Q: The target is a DUF4362 domain-containing protein from Exiguobacterium, with this sequence: MRKRIYLLFGVGILMLAGCASNDYPSEEAIKNGDIVTTPERANVDQFETFLQRVEANKKDTIRITNYTTEGDAILEDITYDGKQFVYSLDSSRDEYCSQADDREKEVCRNMQKKAENEGYVFTLTDCQEGQDHIVFTARPGELSDR

The starting minibinder is: QKYHYRLLAPDEDYPEAAELYRKLREVLEKDPDKFEEESERLREEFKKENGYKLPPNQLFRRVPR

Predicted complex (target, then binder):
């Protein structure tokens, strides 16, 4: 909120955000193949493809992109390198004209699958900074039973 | 605090959660330092009222400052 206030006042067609080149609308994310779960749900089958590659010990990267109530994109990248997971979160588009783009990557040694609400919750665990990351929640029927 | 919280856009597939999203916003505005604790309480309250629990990653993100 504080950062958006700097940029939301102005003439209707002026891009007072100043950082409009950092916009990443959901339609673009979906076209790029990002998994999006809110405000709309798209490309969620890509998570099962990622799980299959992890099971096969093959490198893969996915991006999960979601949007704040203000419409700002938050990007989560998860890379399996054949042995462990590398997680990063990019919220730089949430800060108007901010240069807070330096995002540290975090190694997590495991991913747990937990049944919940007839679906599954996936969490990166054994993470370098000591905090788990819930990265995806599958609804019933979105993943194969196996 | 090393992190802060950002609410995600409400998921239109879960209209019964609209009140939960409003309550979470109120916590962020009124007492952000209590957000993690209050969000867990409100999610449990939602579960009691609706019969299922919404996961935190549907509702918000914990982001670096």
């Amino acid at each position: 909120m504080r950062k958006r206030i700097y940029l939301l006042f102005g003439v209707g067609i002026l891009m007072l955000a100043g950082c409009a080149s950092n916009d990443y609308p959901s339609e673009e994310a979906i076209k790029n193949g990002d998994i999006v779960t809110t405000p709309e749900r798209a490309n969620v089958d890509q998570f099962e493809t990622f799980l299959q590659r992890v099971e096969a010990n093959k490198k893969d990267t996915i991006r999960i992109t979601n949007y704040t109530t203000e419409g700002d994109a938050i990007l989560e990248d998860i890379t399996y390198d054949g042995k462990q997971f590398v997680y990063s979160l990019d919220s730089s588009r949430d800060e108007y004209c901010s240069q807070a783009d330096d995002r540290e990557k975090e190694v997590c040694r495991n991913m747990q699958k937990k049944a919940e609400n007839e679906g599954y919750v996936f969490t990166l665990t054994d993470c370098q900074e000591g905090q788990d990351h819930i990265v995806f929640t599958a609804r019933p029927g979105e993943l194969s039973d196996r | 605090q090393k992190y802060h919280y950002r609410l995600l856009a409400p998921d239109e597939d879960y209209p019964e959660a609209a009140e939960l999203y409003r309550k979470l916003r109120e916590v962020l505005e009124k007492d952000p330092d209590k957000f993690e604790e209050e969000s867990e309480r409100l999610r449990e309250e939602f579960k009691k009222e609706n019969g299922y629990k919404l996961p935190p990653n549907q509702l918000f993100r914990r982001v670096p400052r």

A: All structures and binding changes discussed here are computed predictions, with no measurement to confirm them.

Q: The first design combines R6->M and R25->E. Binder R6, on the first strand, lies against target T68 and forms salt bridges with E70, D72 and D94. Binder R25, on the first helix, bonds to target T69 and E70. Is binding predicted to be more or less avid?

A: Less avid, it seems. M6 touches target T68 and I74 but cannot form salt bridges, and E25 loses its hold. Removing positive charge beside an acidic patch probably explains this, though the two mutations can't be separated. The start remains the reference.

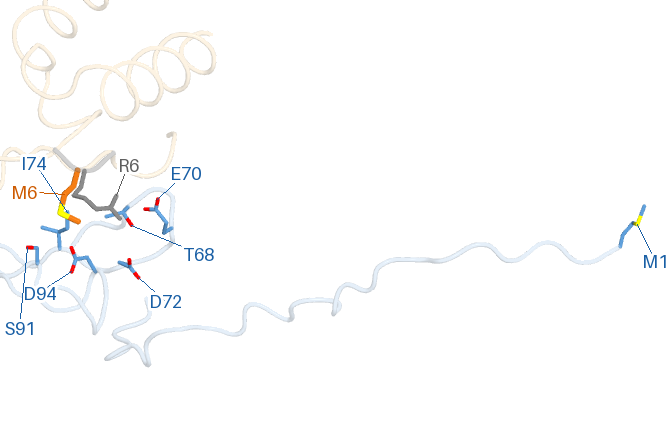
R6->M near target T68, E70, D72, I74 and D94, with the old side chain gray, the new one orange and target residues blue. These views use one predicted model apiece and draw its polar contacts as dashes; only those that persist from model to model count as bonds in the text.

Q: Take A9->P with Y14->D, both in a binder loop. A9 touches target P39 and hydrogen-bonds through its backbone to T38 and Y67, while Y14 rests against and bonds to target R139. Is this a tighter or looser binder than the reference?

A: Much looser, by prediction, with no reliable placement on the target. Proline lacks a backbone NH and may disrupt the pairing with Y67, while aspartate removes the ring beside R139. Either could contribute.

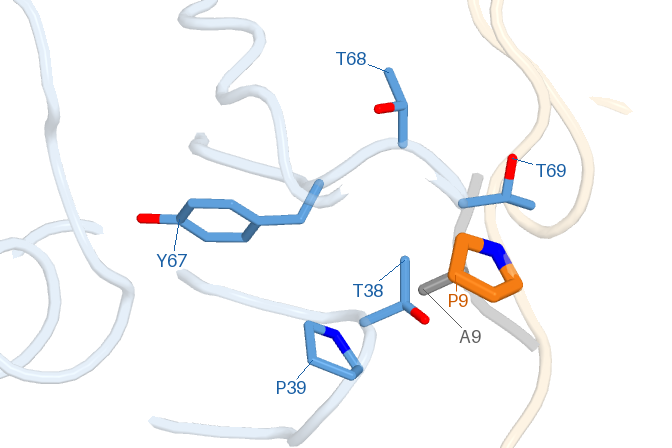
A9->P, laid onto the earlier design's pose, near target T38, P39 and Y67.

Q: Binder L7 pairs backbone to backbone with target T69, and binder P10 grazes target T38, P39 and T69. Would L7->H with P10->F give a stronger or weaker binder?

A: Far weaker, the prediction says, and the binding position becomes uncertain. Replacing the leucine and the rigid proline may unsettle the segment that aligns with the target's backbone.

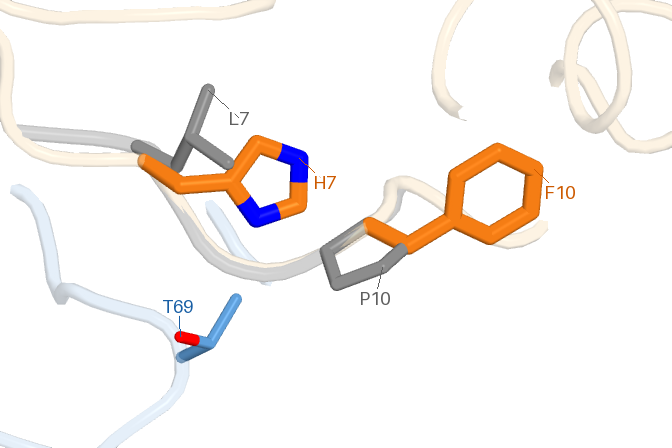
L7->H and P10->F, with target T69.

Q: What is the impact of L7->Y with R25->E? Both original binder residues bond to target T69, and R25 also pairs with E70.

A: Strongly negative, most likely, with no dependable bound arrangement predicted. R25->E still allowed one alongside R6->M, which casts suspicion on the bulky tyrosine without isolating it.

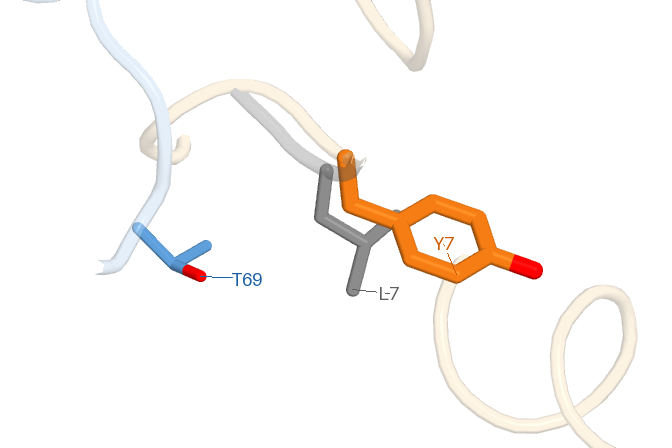
L7->Y beside target T69.

Q: Binder P55 sits in a loop against target T137. Should P55->Q be considered a gain-of-binding mutation?

A: No, predicted binding is neutral. Q55 moves against target V121, and binder Q58 takes over at T137. Binder R25 loses its bond to target T69, and binder V63 leaves target L89, so gains and losses may cancel. The reference stands.

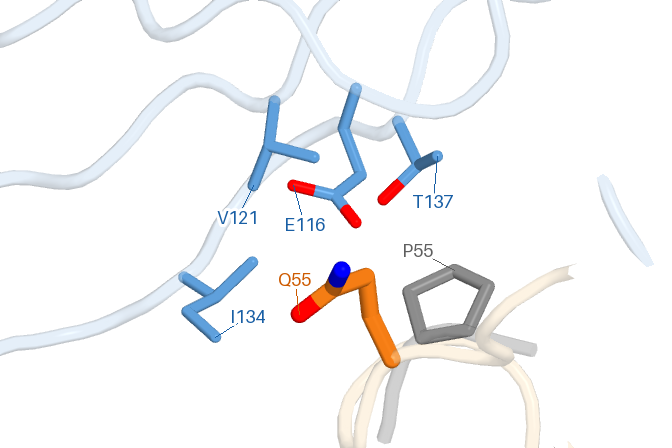
P55->Q among target E116, V121, I134 and T137.

Q: Binder D11 forms a salt bridge with target R139, while R65, the binder's last residue, has no lasting partner. Is D11->M with R65->E predicted to bind more strongly?

A: No, it appears comparable. M11 only brushes the target around P39 and R139, E65 stays free, and binder D13 no longer nestles against R139. Binder E12 gains side contact and a backbone bond with target P39, perhaps offsetting the lost bridge.

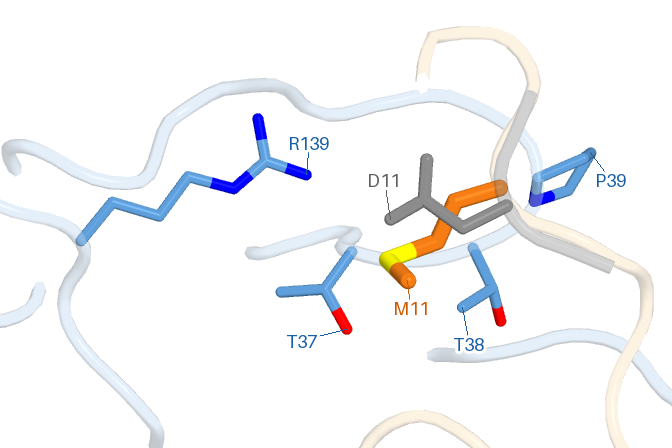
D11->M near target T37, T38, P39 and R139.

Q: Binder Y14 leans on and hydrogen-bonds to target R139. After Y14->E alone, is modelled binding more or less avid?

A: Less avid, it seems. E14 hardly reaches R139, and binder D13 loses its contact and salt bridge there too. The ring may help arrange this loop around the arginine, something an opposite charge alone doesn't achieve.

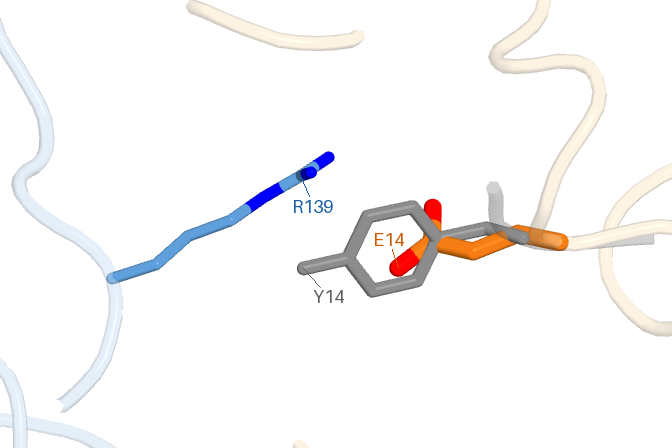
Y14->E beside target R139.

Q: Binder A9 meets target T38, P39 and Y67. Relative to the reference, is A9->G tighter or looser?

A: Looser, as modelled. G9 keeps the backbone bond with Y67 but loses T38 and P39. Alanine's methyl group probably fills a small space and restrains the loop in a way glycine cannot.

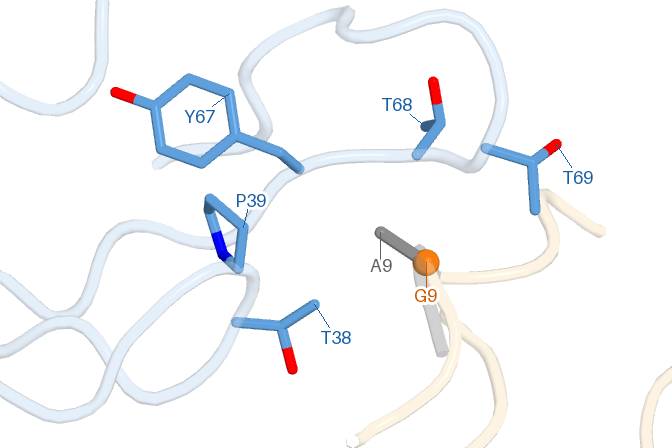
A9->G near target T38, P39 and Y67.

Q: Binder K2 makes no consistent contact with the target. Would you call K2->H stronger or weaker?

A: Neither; predicted binding is comparable to before. H2 is just as unengaged. The bridge from binder R25 to target E70 drops out, apparently at little cost.

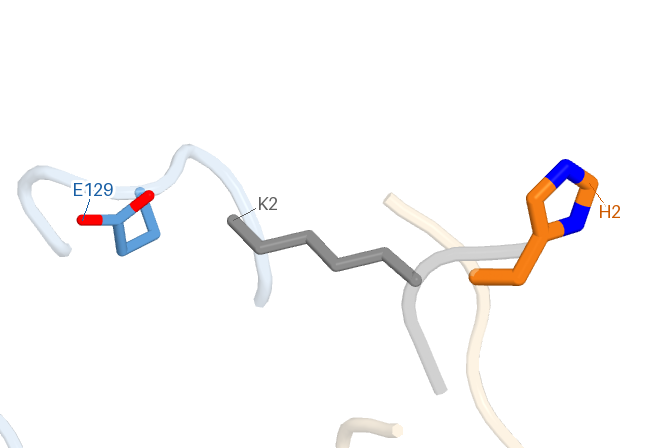
K2->H, with target E129.

Q: Binder E12, in the loop after the first strand, only skims target P39. How would you describe the impact of E12->K?

A: Positive, most likely, and this design becomes the reference. K12 still only skims P39, while binder R6 adds contact with target I74. The contacts explain little, but replacing a negative charge with a positive one may suit a target rich in acidic residues, including nearby E40.

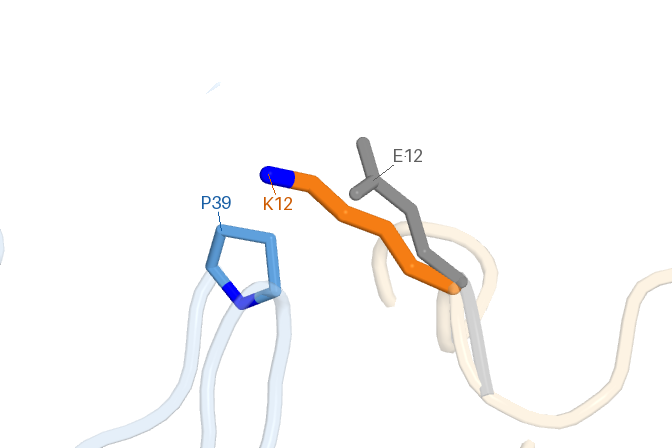
E12->K beside target P39.

Q: In this reference, binder L8 rests on target N66. Is L8->F a gain-of-binding mutation?

A: No, it is predicted to lose binding. F8 keeps N66 and reaches target I74, and binder R61 gains target L89. Those added contacts don't explain the decline; possibly the rigid ring fits less comfortably than leucine.

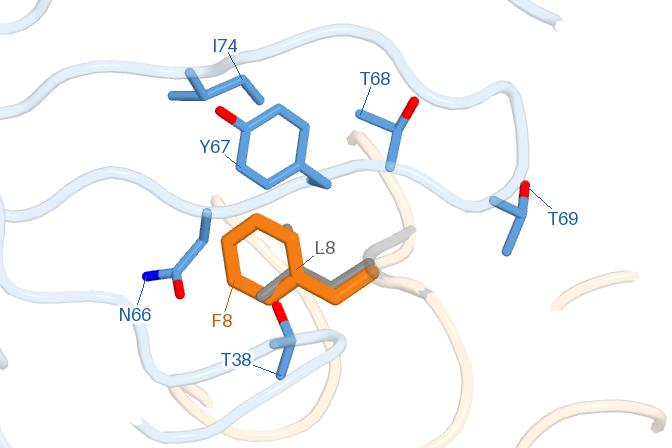
L8->F near target T38, N66, Y67 and I74.

Q: On the binder's second strand, R62 lies along and hydrogen-bonds to target Q131, and P64 grazes target L89. Is R62->N with P64->H predicted to bind more strongly?

A: No, it appears to bind more weakly. N62 has only faint contact with target L89 and R103, and H64 with D101 and R103. Binder R6 also leaves target I74. Asparagine may be too short to reach Q131, but either mutation could be responsible.

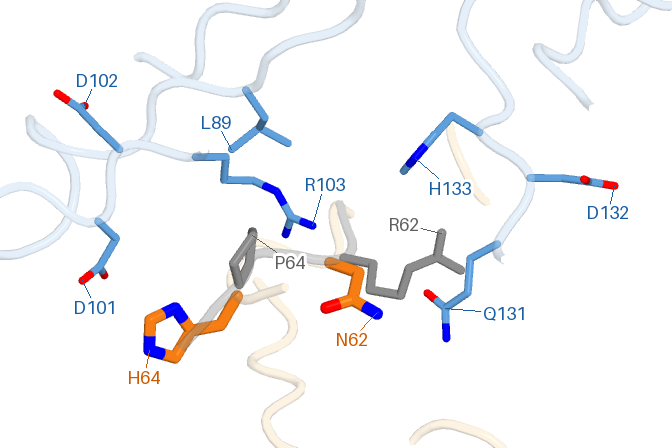
R62->N and P64->H near target L89, D101, R103 and Q131.

Q: Consider Y21->T with P55->Q. Binder Y21, on the first helix, has no regular target partner, and P55 sits against target T137. Is the computed binding more or less avid?

A: More avid, it seems, and both mutations join E12->K in the reference. T21 lightly meets target T69, Q55 lies against V121, and binder Q58 covers T137. Binder Y3 replaces R62 in bonding to target Q131, and binder K12 settles against target E40. P55->Q was neutral in the starting design, so the gain may come from Y21->T or from the combination, perhaps through a small reseating of the binder.

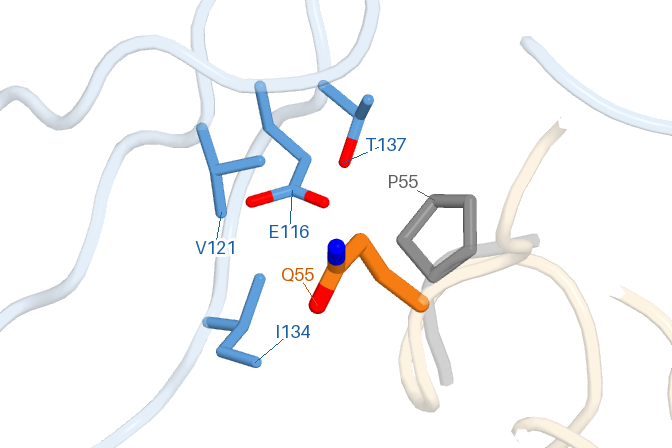
P55->Q, from the design that also carries Y21->T, among target E116, V121, I134 and T137.

Q: Binder P64 has only glancing contact with target L89. Is P64->K tighter or looser than the reference?

A: Neither; predicted affinity matches. K64 forms a salt bridge with target E129, while binder V63 loses target S91. An exposed bridge may add little because water competes for both charges. The reference is unchanged.

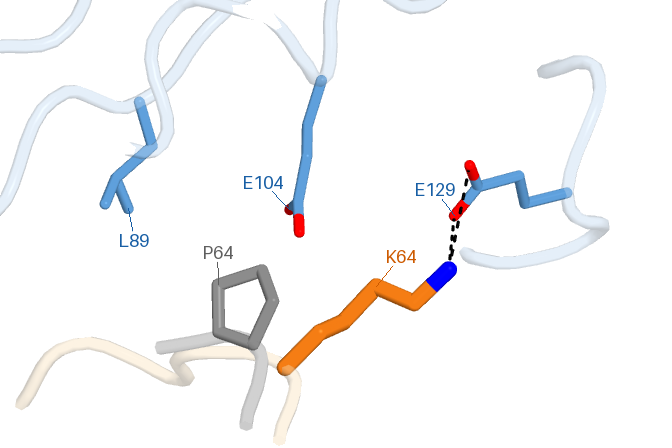
P64->K near target L89, E104 and E129.

Q: Binder R65 has no stable contact with the target. Would R65->Q make a stronger or weaker binder?

A: Neither, according to the prediction. Q65 also stays free, so the charge at this chain end probably matters little.

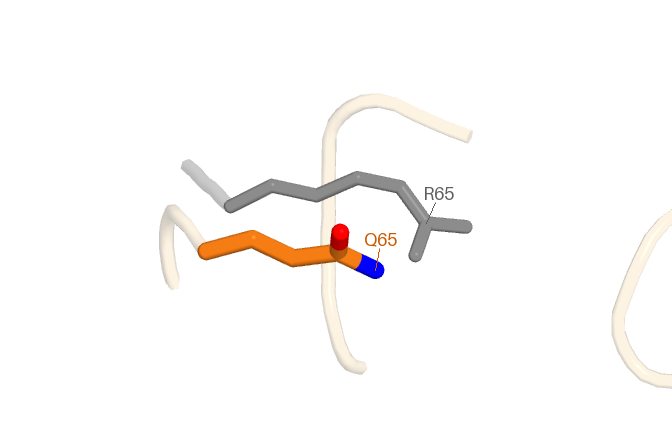
R65->Q, with no target residue close enough to draw.

Q: Binder N57, in a loop, touches target I134 and hydrogen-bonds to T137. What is the impact of N57->Y?

A: Negative, most likely. Y57 keeps that bond and spreads along the target strand from I134 to T137, and binder Q55 bonds to target E116. However, binder Q55, P56 and L8 lose target V121, I134 and N66, respectively. The large ring seems to win its contacts by displacing other parts of the binder.

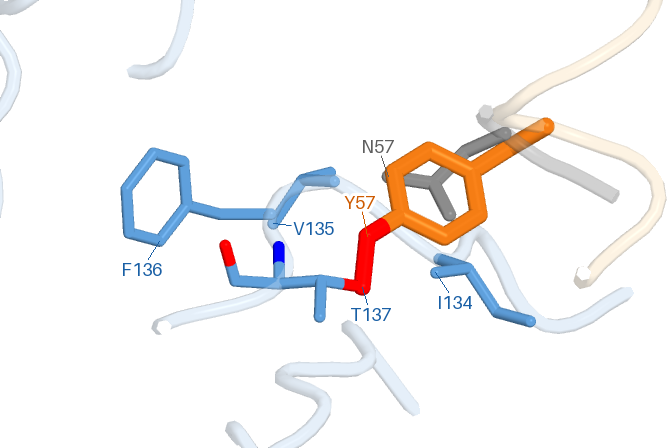
N57->Y along target I134, V135, F136 and T137.

Q: Binder R6 now touches target T68 and I74 and bridges to E70, D72 and D94, while L7 pairs with the backbone of target T69. Is R6->S with L7->N a gain-of-binding design?

A: No, it loses a great deal of predicted binding, and the binder shifts position. S6 holds nothing, and N7 touches T69 without the backbone bond. Binder Y3, L8 and R25 also lose their links to target Q131, N66 and T69, respectively. This suggests the first strand anchors the interface, though neither mutation is isolated.

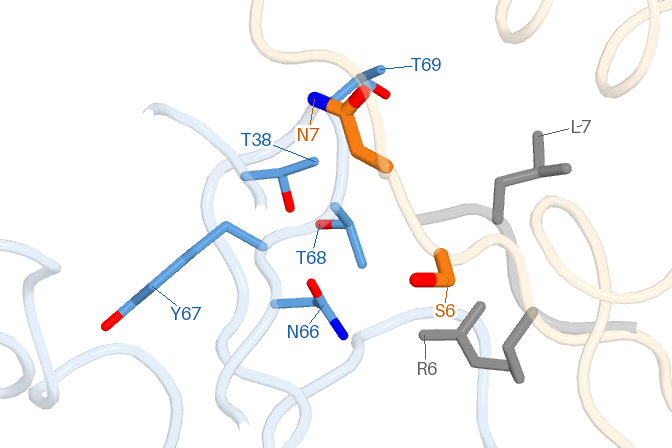
R6->S and L7->N, with the old binder laid onto the new pose, near target N66, Y67, T68 and T69.

Q: Binder A18, on the first helix, doesn't steadily engage the target. Is A18->K predicted to bind more strongly?

A: No, it appears comparable. K18 finds no partner either, which suggests that extra positive charge doesn't help just anywhere.

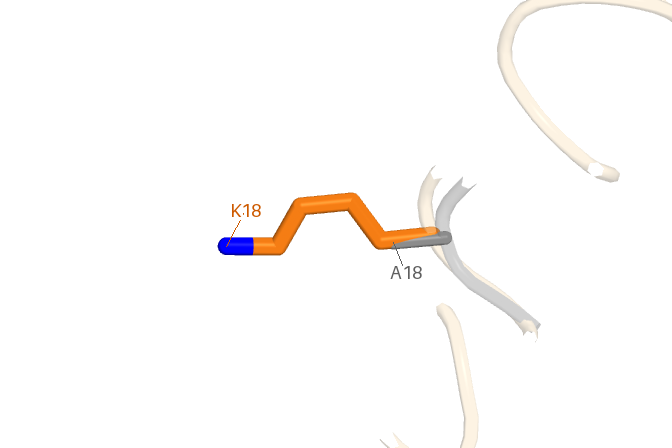
A18->K, with no target residue near enough to draw.

Q: Binder loop residues D33 and R65 both lack a steady target contact. After D33->E with R65->Q, is predicted binding more or less avid?

A: Apparently neither; it looks unchanged. Both new side chains stay unengaged, which probably explains it, and binder K12 loses target E40 without evident cost.

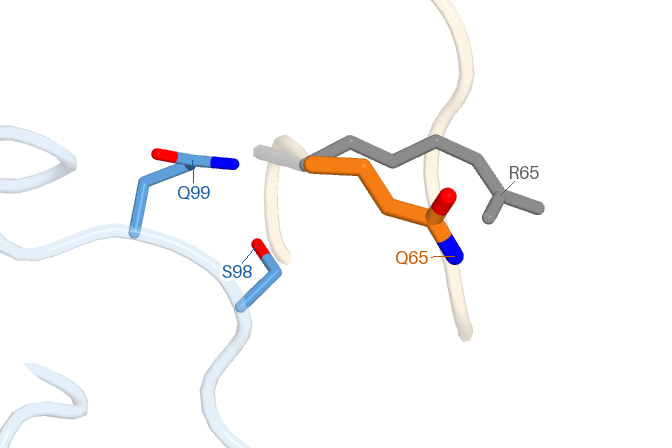
R65->Q near target S98 and Q99.

Q: Which design is best overall?

A: The one carrying E12->K, Y21->T and P55->Q, which is predicted to bind far better than the start and has a confidently modelled interface. Its sequence is: QKYHYRLLAPDKDYPEAAELTRKLREVLEKDPDKFEEESERLREEFKKENGYKLQPNQLFRRVPR

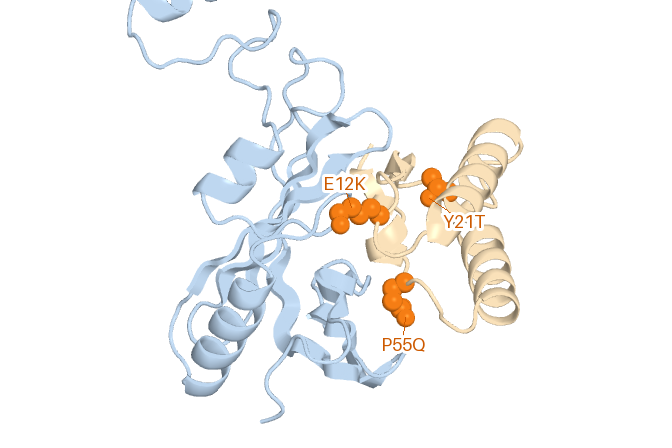
The final complex, with the target pale blue, the binder pale orange and the side chains that differ from the start as orange spheres.

Q: What does this target want from a binder?

A: The predictions favor an intact segment from binder positions 6 to 9. R6 supplies a long, positive side chain for target E70, D72 and D94, supported by R25 at T69 and E70. L7 and A9 pair with the backbone of target T69 and Y67. Every design replacing L7 fares far worse in the models, although each carries another mutation. Leucine is preferred to phenylalanine at 8, and alanine to glycine at 9.

In the following loop, the predictions favor lysine over glutamate at 12. Acidic D11 and D13 face target R139, though D11 looks replaceable. Tyrosine beats glutamate at 14, even though Y14 is not among the final design's steady contacts.

Binder residues 55 to 58 cover target V121, I134 and T137, with a compact polar residue favored at 57 and glutamine at 55 favored in company with threonine at 21. On the second strand, R61 pairs with target E76 and V63 offers a nonpolar surface to L89 and S91, though neither is varied here. Binder positions 2, 18, 33 and 65 appear tolerant.

The predictions argue against stripping positive charge from beside the acidic patch, disturbing the backbone pairing, or adding aromatic bulk at 8 or 57, where extra contacts come with weaker modelled binding.